# Side-chain edits in a minibinder against the UPF0301 protein GH723_13590

Target, GH723_13590 from Actinomycetota (possibly a single domain): MVSVSHAGRLLVATPAIGDPNFERTVILLLDHDDDGALGLVLNRPSDLEAAEVLPGWSDLTARPGVVFSGGPVEREGIIGLGRRTAPDPAAPFQITVGSVGVLDLSAEPIDLVGSVEGIRLFAGYAGWGAGQLESELVSQGWWLADAEPGDILTEAPEDLWAAVLRRQPDPLRRWALYPVDPSMN

Starting binder, 90 residues: SKRHVDEKFRALRIAKIALERNNIDFAHIVVPGMEGDRVKLQVPRDSGETKIAYVQKLREGLYKVLILTDEGLKVLDIIPHKRSKDPVYR

This is the structural model for those sequences.
Amino acid sequence: MVSVSHAGRLLVATPAIGDPNFERTVILLLDHDDDGALGLVLNRPSDLEAAEVLPGWSDLTARPGVVFSGGPVEREGIIGLGRRTAPDPAAPFQITVGSVGVLDLSAEPIDLVGSVEGIRLFAGYAGWGAGQLESELVSQGWWLADAEPGDILTEAPEDLWAAVLRRQPDPLRRWALYPVDPSMN
Amino acid sequence: SKRHVDEKFRALRIAKIALERNNIDFAHIVVPGMEGDRVKLQVPRDSGETKIAYVQKLREGLYKVLILTDEGLKVLDIIPHKRSKDPVYR
């Protein structure tokens, strides 16, 4: 029996995650089925200016205007997410989570003013094989949370992990106080 | 699952394989969208120029990679790729 897909939800790395690629990360799941899962890390900005990769989009680029590291797989590959202002079937979105979707960046930015509120570029992604995400959920490597549009194009990546947890009921909400630097406990 | 997001990420992997096999240098591959049944890719070069490539599924597990040249659109490679070979986090 296929379990419920968690596509469109957030994975919040628990303190049990030991892999530096994922410590204190928030991941948007873009796809989750019997063959595996695929997601983007939302809160790892890089030093690469988005304008260096995609000139002409600066007015639509969410702050900070850098490429974010979406995960360790295929780090050279860049995908854009965009947030639409209103339901607009003419907007070039292929997959949506609420008002956010994978944006068709072949469009001219001037043609999207008024229908797209912000974009973010992601380099690389996180991928799970068949059954792998389900196993990691059982072993409590991740907490599930509902996504909000502000999470995906966050302007405060350093706070996103805690902010998502603050929205949760207890006992998850209390983890928002967990320190970033263990030496400060 | 045959969602467009999955197709874009698979096309990215396939383009990377084809570019590497054909000794075409790149720093990044941008996947802006679809053109018909092809995933369009932009391959910025160190020179500042951008090459245009496409990935087209011929059938399950087999893909054609095209590149735009001065002489028009040219087949760069034919890449077998099954979903079971998708990279995973470990």
């Amino acid at each position: 029996m296929v379990s419920v897909s968690h596509a469109g939800r957030l994975l919040v790395a628990t303190p049990a995650i030991g892999d530096p690629n994922f410590e204190r990360t928030v991941i948007l799941l873009l796809d989750h089925d019997d063959d595996g899962a695929l997601g983007l890390v939302l809160n790892r900005p890089s030093d690469l200016e988005a304008a260096e990769v995609l000139p002409g989009w600066s007015d639509l680029t969410a702050r900070p205007g850098v490429v974010f590291s979406g995960g360790p797989v295929e780090r050279e590959g860049i995908i854009g997410l965009g947030r639409r202002t209103a339901p607009d079937p003419a907007a070039p979105f292929q997959i949506t989570v609420g008002s956010v979707g994978v944006l068709d960046l072949s469009a001219e930015p001037i043609d999207l003013v008024g229908s797209v509120e912000g974009i973010r570029l992601f380099a690389g992604y996180a991928g799970w094989g068949a059954g792998q995400l389900e196993s990691e959920l059982v072993s409590q490597g991740w907490w599930l949370a509902d996504a909000e549009p502000g999470d995906i194009l966050t302007e405060a990546p350093e706070d996103l992990w805690a902010a998502v947890l603050r929205r949760q009921p207890d006992p998850l909400r209390r983890w928002a106080l967990y320190p970033v630097d263990p030496s400060m406990n | 699952s045959k969602r467009h997001v999955d197709e874009k990420f698979r096309a990215l992997r396939i383009a990377k394989i084809a570019l590497e096999r054909n000794n075409i240098d790149f720093a990044h591959i941008v996947v802006p969208g679809m053109e018909g049944d092809r995933v369009k890719l932009q391959v910025p070069r160190d020179s500042g120029e951008t090459k245009i490539a496409y990935v087209q599924k011929l059938r399950e597990g087999l893909y054609k990679v095209l590149i735009l040249t001065d002489e028009g659109l040219k087949v760069l490679d034919i890449i077998p790729h099954k979903r079971s070979k998708d990279p995973v986090y470990r």

The site combined a nonpolar patch of the target (Leu30, Leu38, Ile79, Val102, Tyr125), an acidic loop bearing Glu74 and Glu76, and a strand edge at Ile78. The binder laid its first helix across the patch and loop, paired its first strand with the edge, and extended its tail to target Gly127 and Trp128. All structures and binding outcomes here were computed, and none was measured experimentally.

## 1. Lysine 40 to serine

Bearing serine in place of lysine 40, the binder was predicted to bind with unchanged strength. Lys40, on its second strand, had only grazed target Ser106, and serine found no lasting partner, so there was apparently little to lose. The starting design remained the running best.

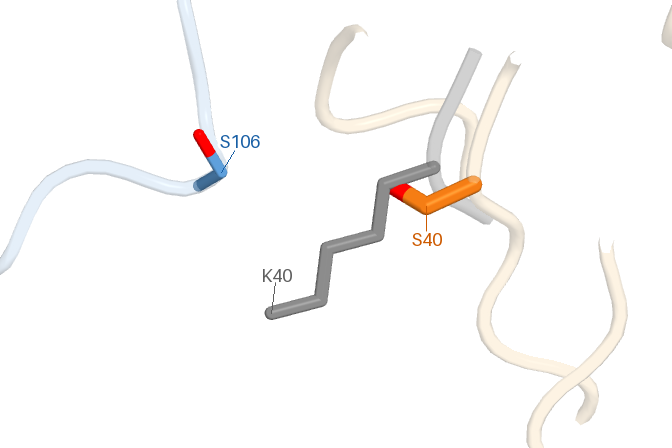
Lysine 40 to serine beside target Ser106, with the old side chain gray, the new one orange and the target's residues blue. These views use one predicted model apiece and draw its polar contacts as dashes; the description keeps to bonds found in a majority of the models.

## 2. Lysine 16 to tyrosine

After the edit of lysine 16 to tyrosine, the modelled interface was plausibly less stable. Lys16, on the binder's first helix, had formed salt bridges with target Glu74 and Glu76. The variant could not be placed reliably, but removing a positive charge from between acidic side chains was the likely cost. Lysine stayed.

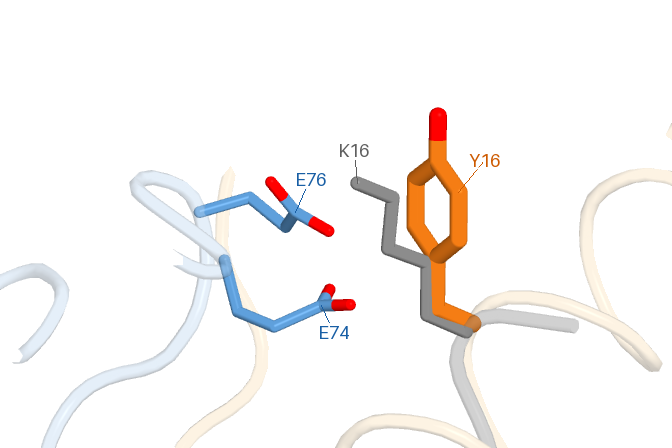
Lysine 16 to tyrosine, with target Glu74 and Glu76.

## 3. Lysine 40 to isoleucine

Put simply, lysine 40 to isoleucine was expected to leave the binder sticking just as before. Isoleucine, like lysine, merely brushed target Ser106, which suggested that no nonpolar pocket lay within reach. The edit was dropped.

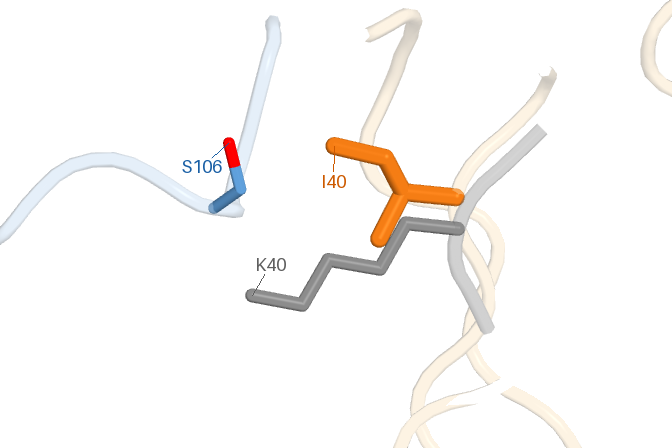
Lysine 40 to isoleucine, with target Ser106.

## 4. Alanine 27 to aspartate

Compared with the running best, alanine 27 to aspartate produced equivalent predicted binding. Both residues, in a binder loop, made only glancing contact with target Glu76, perhaps too little for the added negative charge to matter. Alanine was retained.

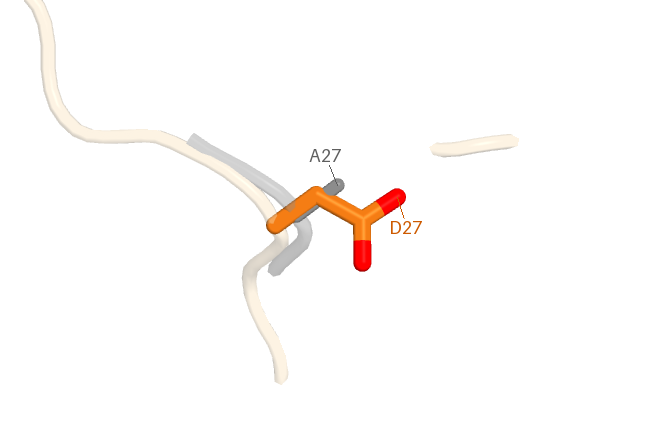
Alanine 27 to aspartate, with no target residue near enough to draw.

## 5. Histidine 4 to glutamine

No effect on affinity was expected from histidine 4 to glutamine. Early in the binder's first helix, histidine had rested against target Gln94, whereas glutamine only skimmed Gln94 and Ile95. That packing seemed to contribute little, and the edit was not kept.

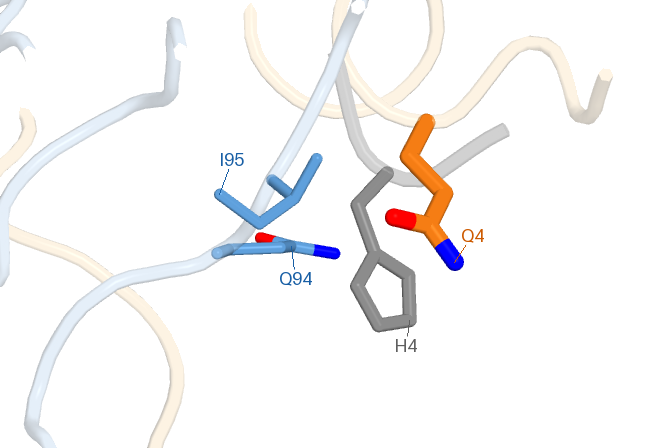
Histidine 4 to glutamine, with target Gln94 and Ile95.

## 6. Serine 1 to histidine

With serine 1 changed to histidine, the binder had about the same computed affinity. Its first residue traded packing against target Asp33 for a hydrogen bond from its backbone to target Gln94, as might suit a mobile chain end. Serine remained.

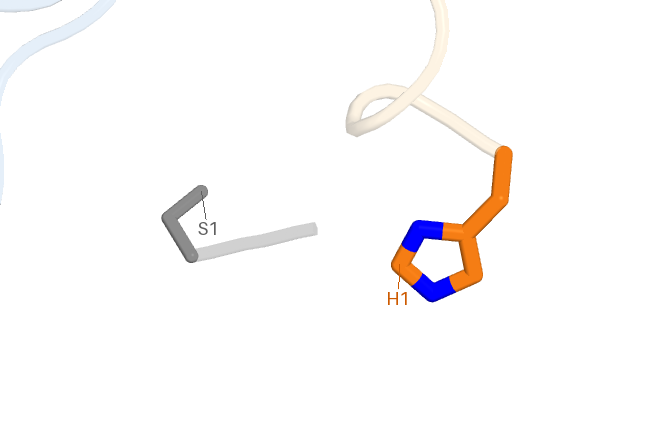
Serine 1 to histidine, with the old binder laid onto the new pose and no target residue close enough to show.

## 7. Phenylalanine 9 to glutamine

The interface after phenylalanine 9 to glutamine was predicted to be far less stable. The ring had reached from the binder's first helix to target Leu30, Leu38, Ile79 and Tyr125. No dependable pose emerged for the variant, which was discarded. A polar amide was probably a poor substitute in these nonpolar surroundings.

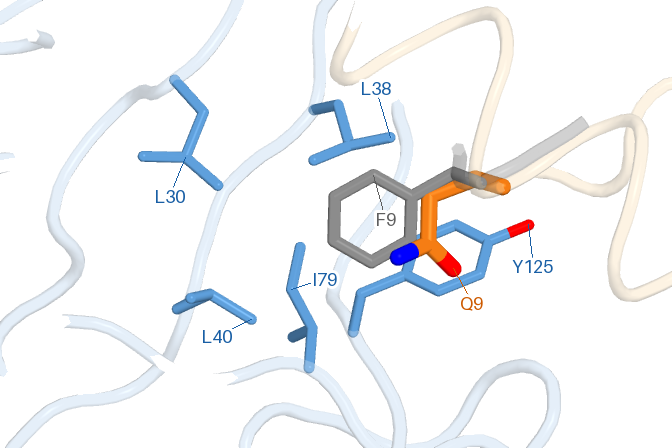
Phenylalanine 9 to glutamine, with target Leu30, Leu38, Leu40, Ile79 and Tyr125.

## 8. Lysine 8 to tyrosine

In plain terms, lysine 8 to tyrosine made the modelled binder stick more tightly. This helix position kept its hydrogen bond to target Gln94 and its contact with Val102, and now also lay against Gln94. Tyrosine may have helped by offering a broad, rigid surface along with a polar tip. Elsewhere, binder Arg13 gained a salt bridge to target Glu74, while binder Phe9 left target Leu30. The variant became the running best.

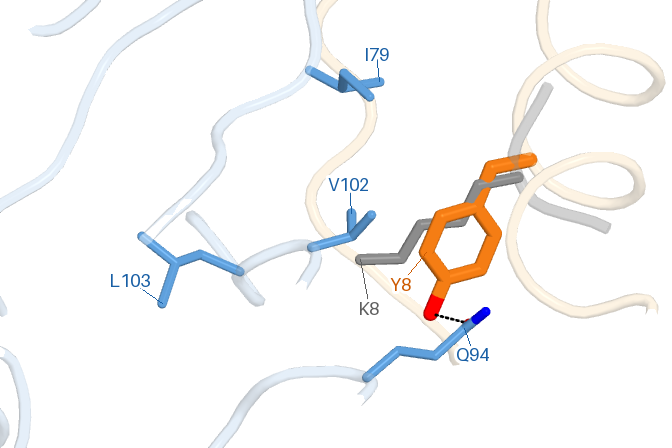
Lysine 8 to tyrosine, with target Ile79, Gln94, Val102 and Leu103.

## 9. Phenylalanine 9 to leucine

Set against the new running best, phenylalanine 9 to leucine produced looser predicted binding. Leucine still met target Leu38, Ile79 and Tyr125, but presumably filled the space less completely than the ring. Binder Tyr8 also lost its hydrogen bond and packing with target Gln94. Phenylalanine stayed.

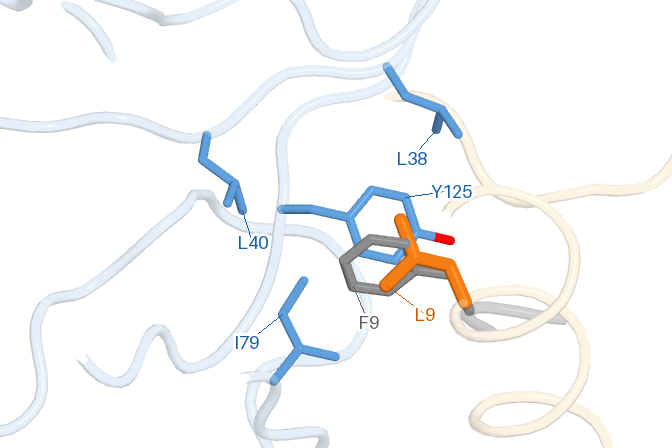
Phenylalanine 9 to leucine, with target Leu38, Leu40, Ile79 and Tyr125.

## 10. Phenylalanine 26 to arginine

The computed effect of phenylalanine 26 to arginine on affinity was detrimental. This binder loop residue exchanged packing against target Glu76 for a salt bridge with it, and binder Val30 lost contact with target Ile78. Charged groups must shed water to pair, so the bridge may not have repaid the lost packing. The edit was dropped.

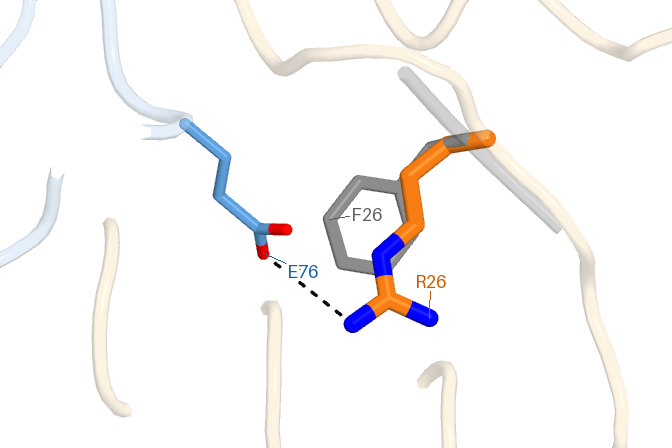
Phenylalanine 26 to arginine, with target Glu76.

## 11. Phenylalanine 9 to valine

Carrying valine in place of phenylalanine 9, the binder was predicted to bind less strongly. Valine touched target Leu38 and Tyr125 but no longer Ile79, and binder Tyr8 ceased to lean on target Gln94. As with leucine, nonpolar character without the ring's bulk seemed insufficient, and phenylalanine was retained.

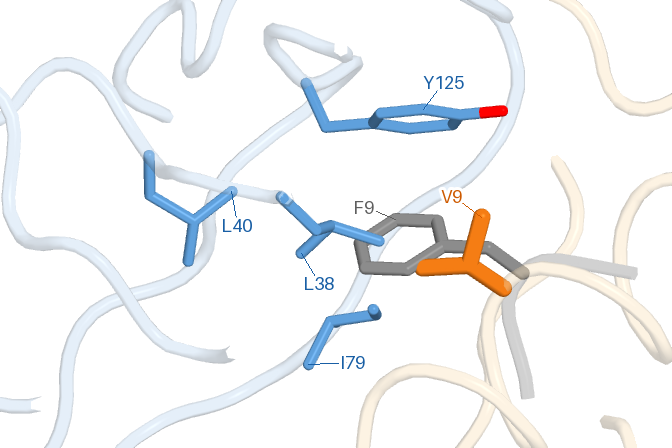
Phenylalanine 9 to valine, with target Leu38, Leu40, Ile79 and Tyr125.

## 12. Valine 30 to tyrosine

Following valine 30 to tyrosine, the computed interface was plausibly less stable. On the binder's first strand, tyrosine kept valine's contact with target Ile78 and added Val53. However, binder Tyr8 and Arg13 lost their respective hydrogen bonds to target Gln94 and Tyr125, suggesting that the larger residue shifted the binder's seating. Valine stayed.

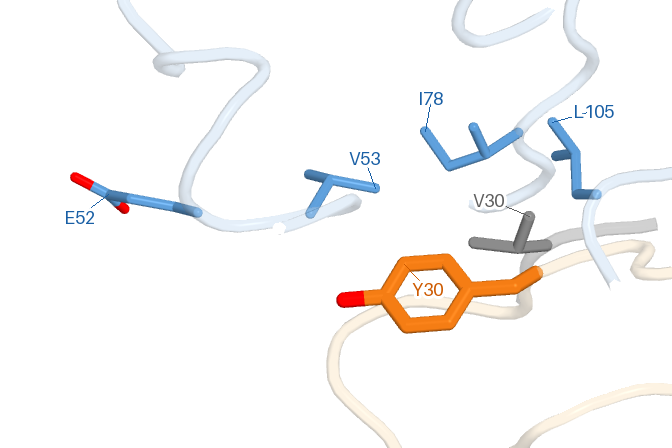
Valine 30 to tyrosine, with target Glu52, Val53, Ile78 and Leu105.

## 13. Proline 32 to leucine

Put simply, proline 32 to leucine was predicted to make the binder stick far more tightly. Proline, in the first strand, had lain against target Leu105 and Ser106 and shared a backbone hydrogen bond with Leu105. Leucine preserved these contacts and added a backbone bond with Ser106. Proline lacks an amide hydrogen and fits strands poorly, so its removal probably eased backbone pairing. The variant, now carrying Tyr8 and Leu32, became the running best.

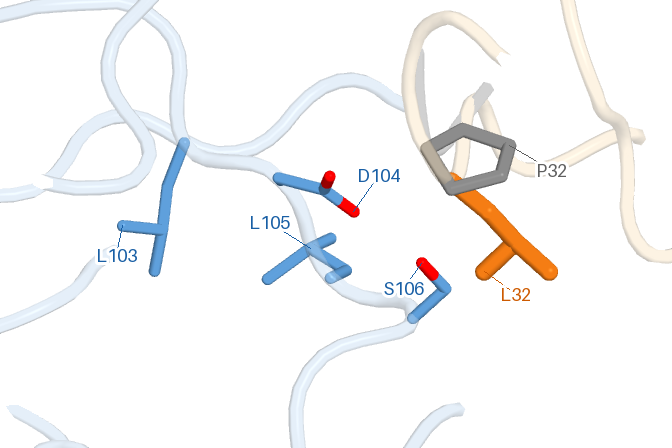
Proline 32 to leucine, with target Leu103, Asp104, Leu105 and Ser106.

## 14. Histidine 4 to asparagine

Relative to the running best, histidine 4 to asparagine gave equivalent computed binding. Histidine had by now settled against target Ile95, while asparagine lay against Gln94. As with glutamine earlier, the position appeared tolerant, and the edit was not carried forward.

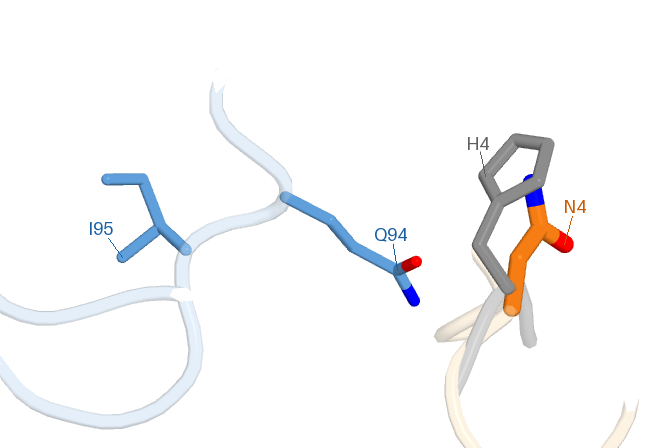
Histidine 4 to asparagine, with target Gln94 and Ile95.

## 15. Leucine 32 to lysine

From leucine 32 to lysine, no effect on affinity was expected. Lysine kept the backbone hydrogen bonds with target Leu105 and Ser106, gave up packing against Ser106, and made a further bond to the Leu105 backbone. That such different residues fared alike suggested that the earlier gain came mainly from removing proline. Leucine remained.

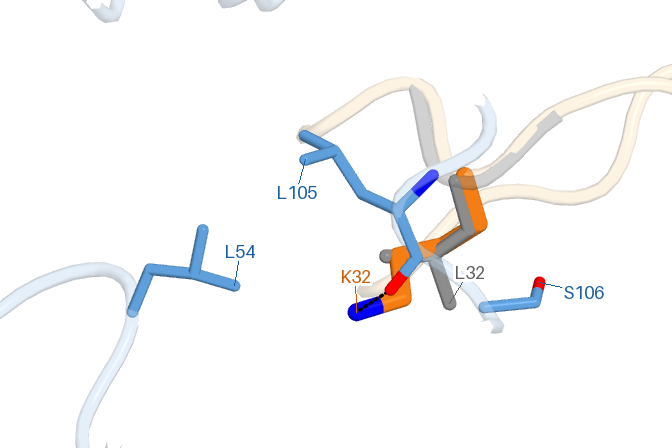
Leucine 32 to lysine, with target Leu54, Leu105 and Ser106.

## 16. Serine 1 to valine

Bearing the edit of serine 1 to valine, the binder bound with unchanged predicted strength. In the running best, this terminal serine scarcely reached target Gln94 and Ile95, and valine held no persistent contact, apparently finding nothing to bury itself against. Serine stayed.

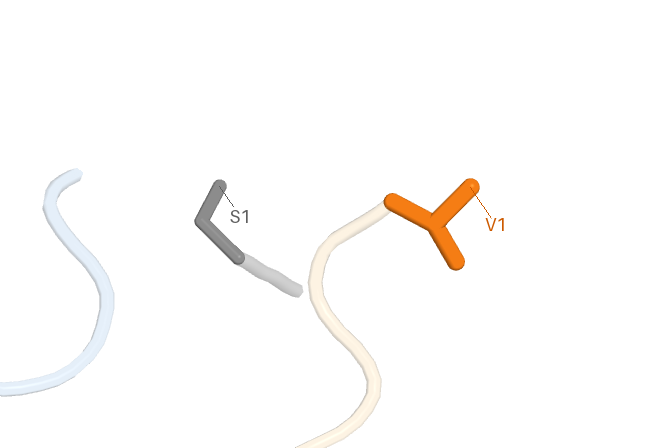
Serine 1 to valine, with the old binder superposed on the new pose and no target residue near enough to draw.

## 17. Leucine 12 to valine

After leucine 12 to valine, the modelled interface was plausibly more stable. From the first helix, leucine had touched target Gly77, whereas valine met both Gly77 and Glu74. Binder Val5 and Asp6 also gained hydrogen bonds from their backbones to target Asp31. The shorter side chain may have let the helix settle closer to the target. This variant became the running best.

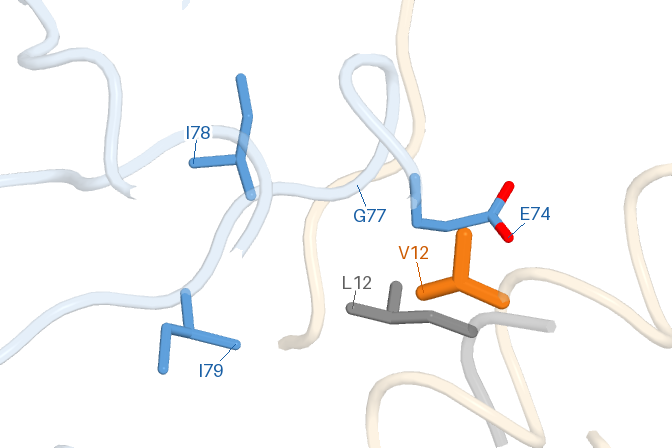
Leucine 12 to valine, with target Glu74, Gly77, Ile78 and Ile79.

## 18. Arginine 3 to asparagine

Arginine 3 to asparagine, compared with the running best, produced equivalent predicted binding. Arginine, in the loop before the first helix, no longer had a stable partner, while asparagine hydrogen-bonded to the backbone of target Leu30. Binder Val5 and Asp6 lost their bonds to target Asp31, so gains and losses may have cancelled. The edit was not kept.

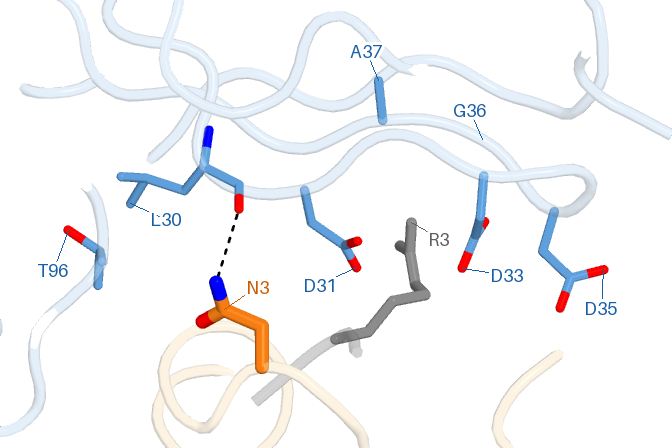
Arginine 3 to asparagine, with target residues including Leu30, Asp31 and Asp33.

## The best design

The best design combined lysine 8 to tyrosine, proline 32 to leucine and leucine 12 to valine. Its interface was modelled with confidence, and it was predicted to bind far better than the starting design.

Final sequence: SKRHVDEYFRAVRIAKIALERNNIDFAHIVVLGMEGDRVKLQVPRDSGETKIAYVQKLREGLYKVLILTDEGLKVLDIIPHKRSKDPVYR

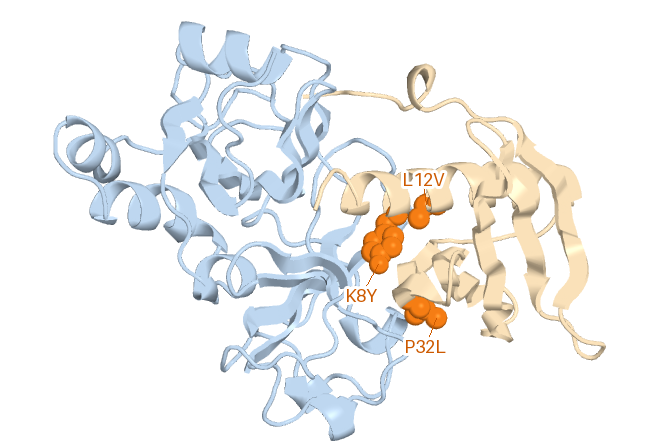
The whole final complex, with the target pale blue, the binder pale orange and side chains that differ from the start as orange spheres.

## What this target wants from a binder

On the binder's first helix, the predictions favored a large aromatic residue at position 9 for the patch around target Ile79 and Tyr125, tyrosine at 8 beside target Gln94 and Val102, compact valine at 12 over target Gly77, and positively charged lysine at 16 for target Glu74 and Glu76.

Along the first strand, they favored backbone pairing with target Glu76, Ile78 and Leu105, with valine at binder position 30 and either leucine or lysine at 32. In the preceding loop, Phe26 was preferred to arginine despite its acidic partner. The binder's tail also contacted target Gly127 and Trp128, but no edit tested its contribution.

The edits tried at binder positions 1, 3, 4, 27 and 40 made little predicted difference. The predictions argued against losing the charge at 16, placing bulky tyrosine at 30 or shrinking the side chain at 9, and most strongly against polar glutamine at 9 and proline at 32.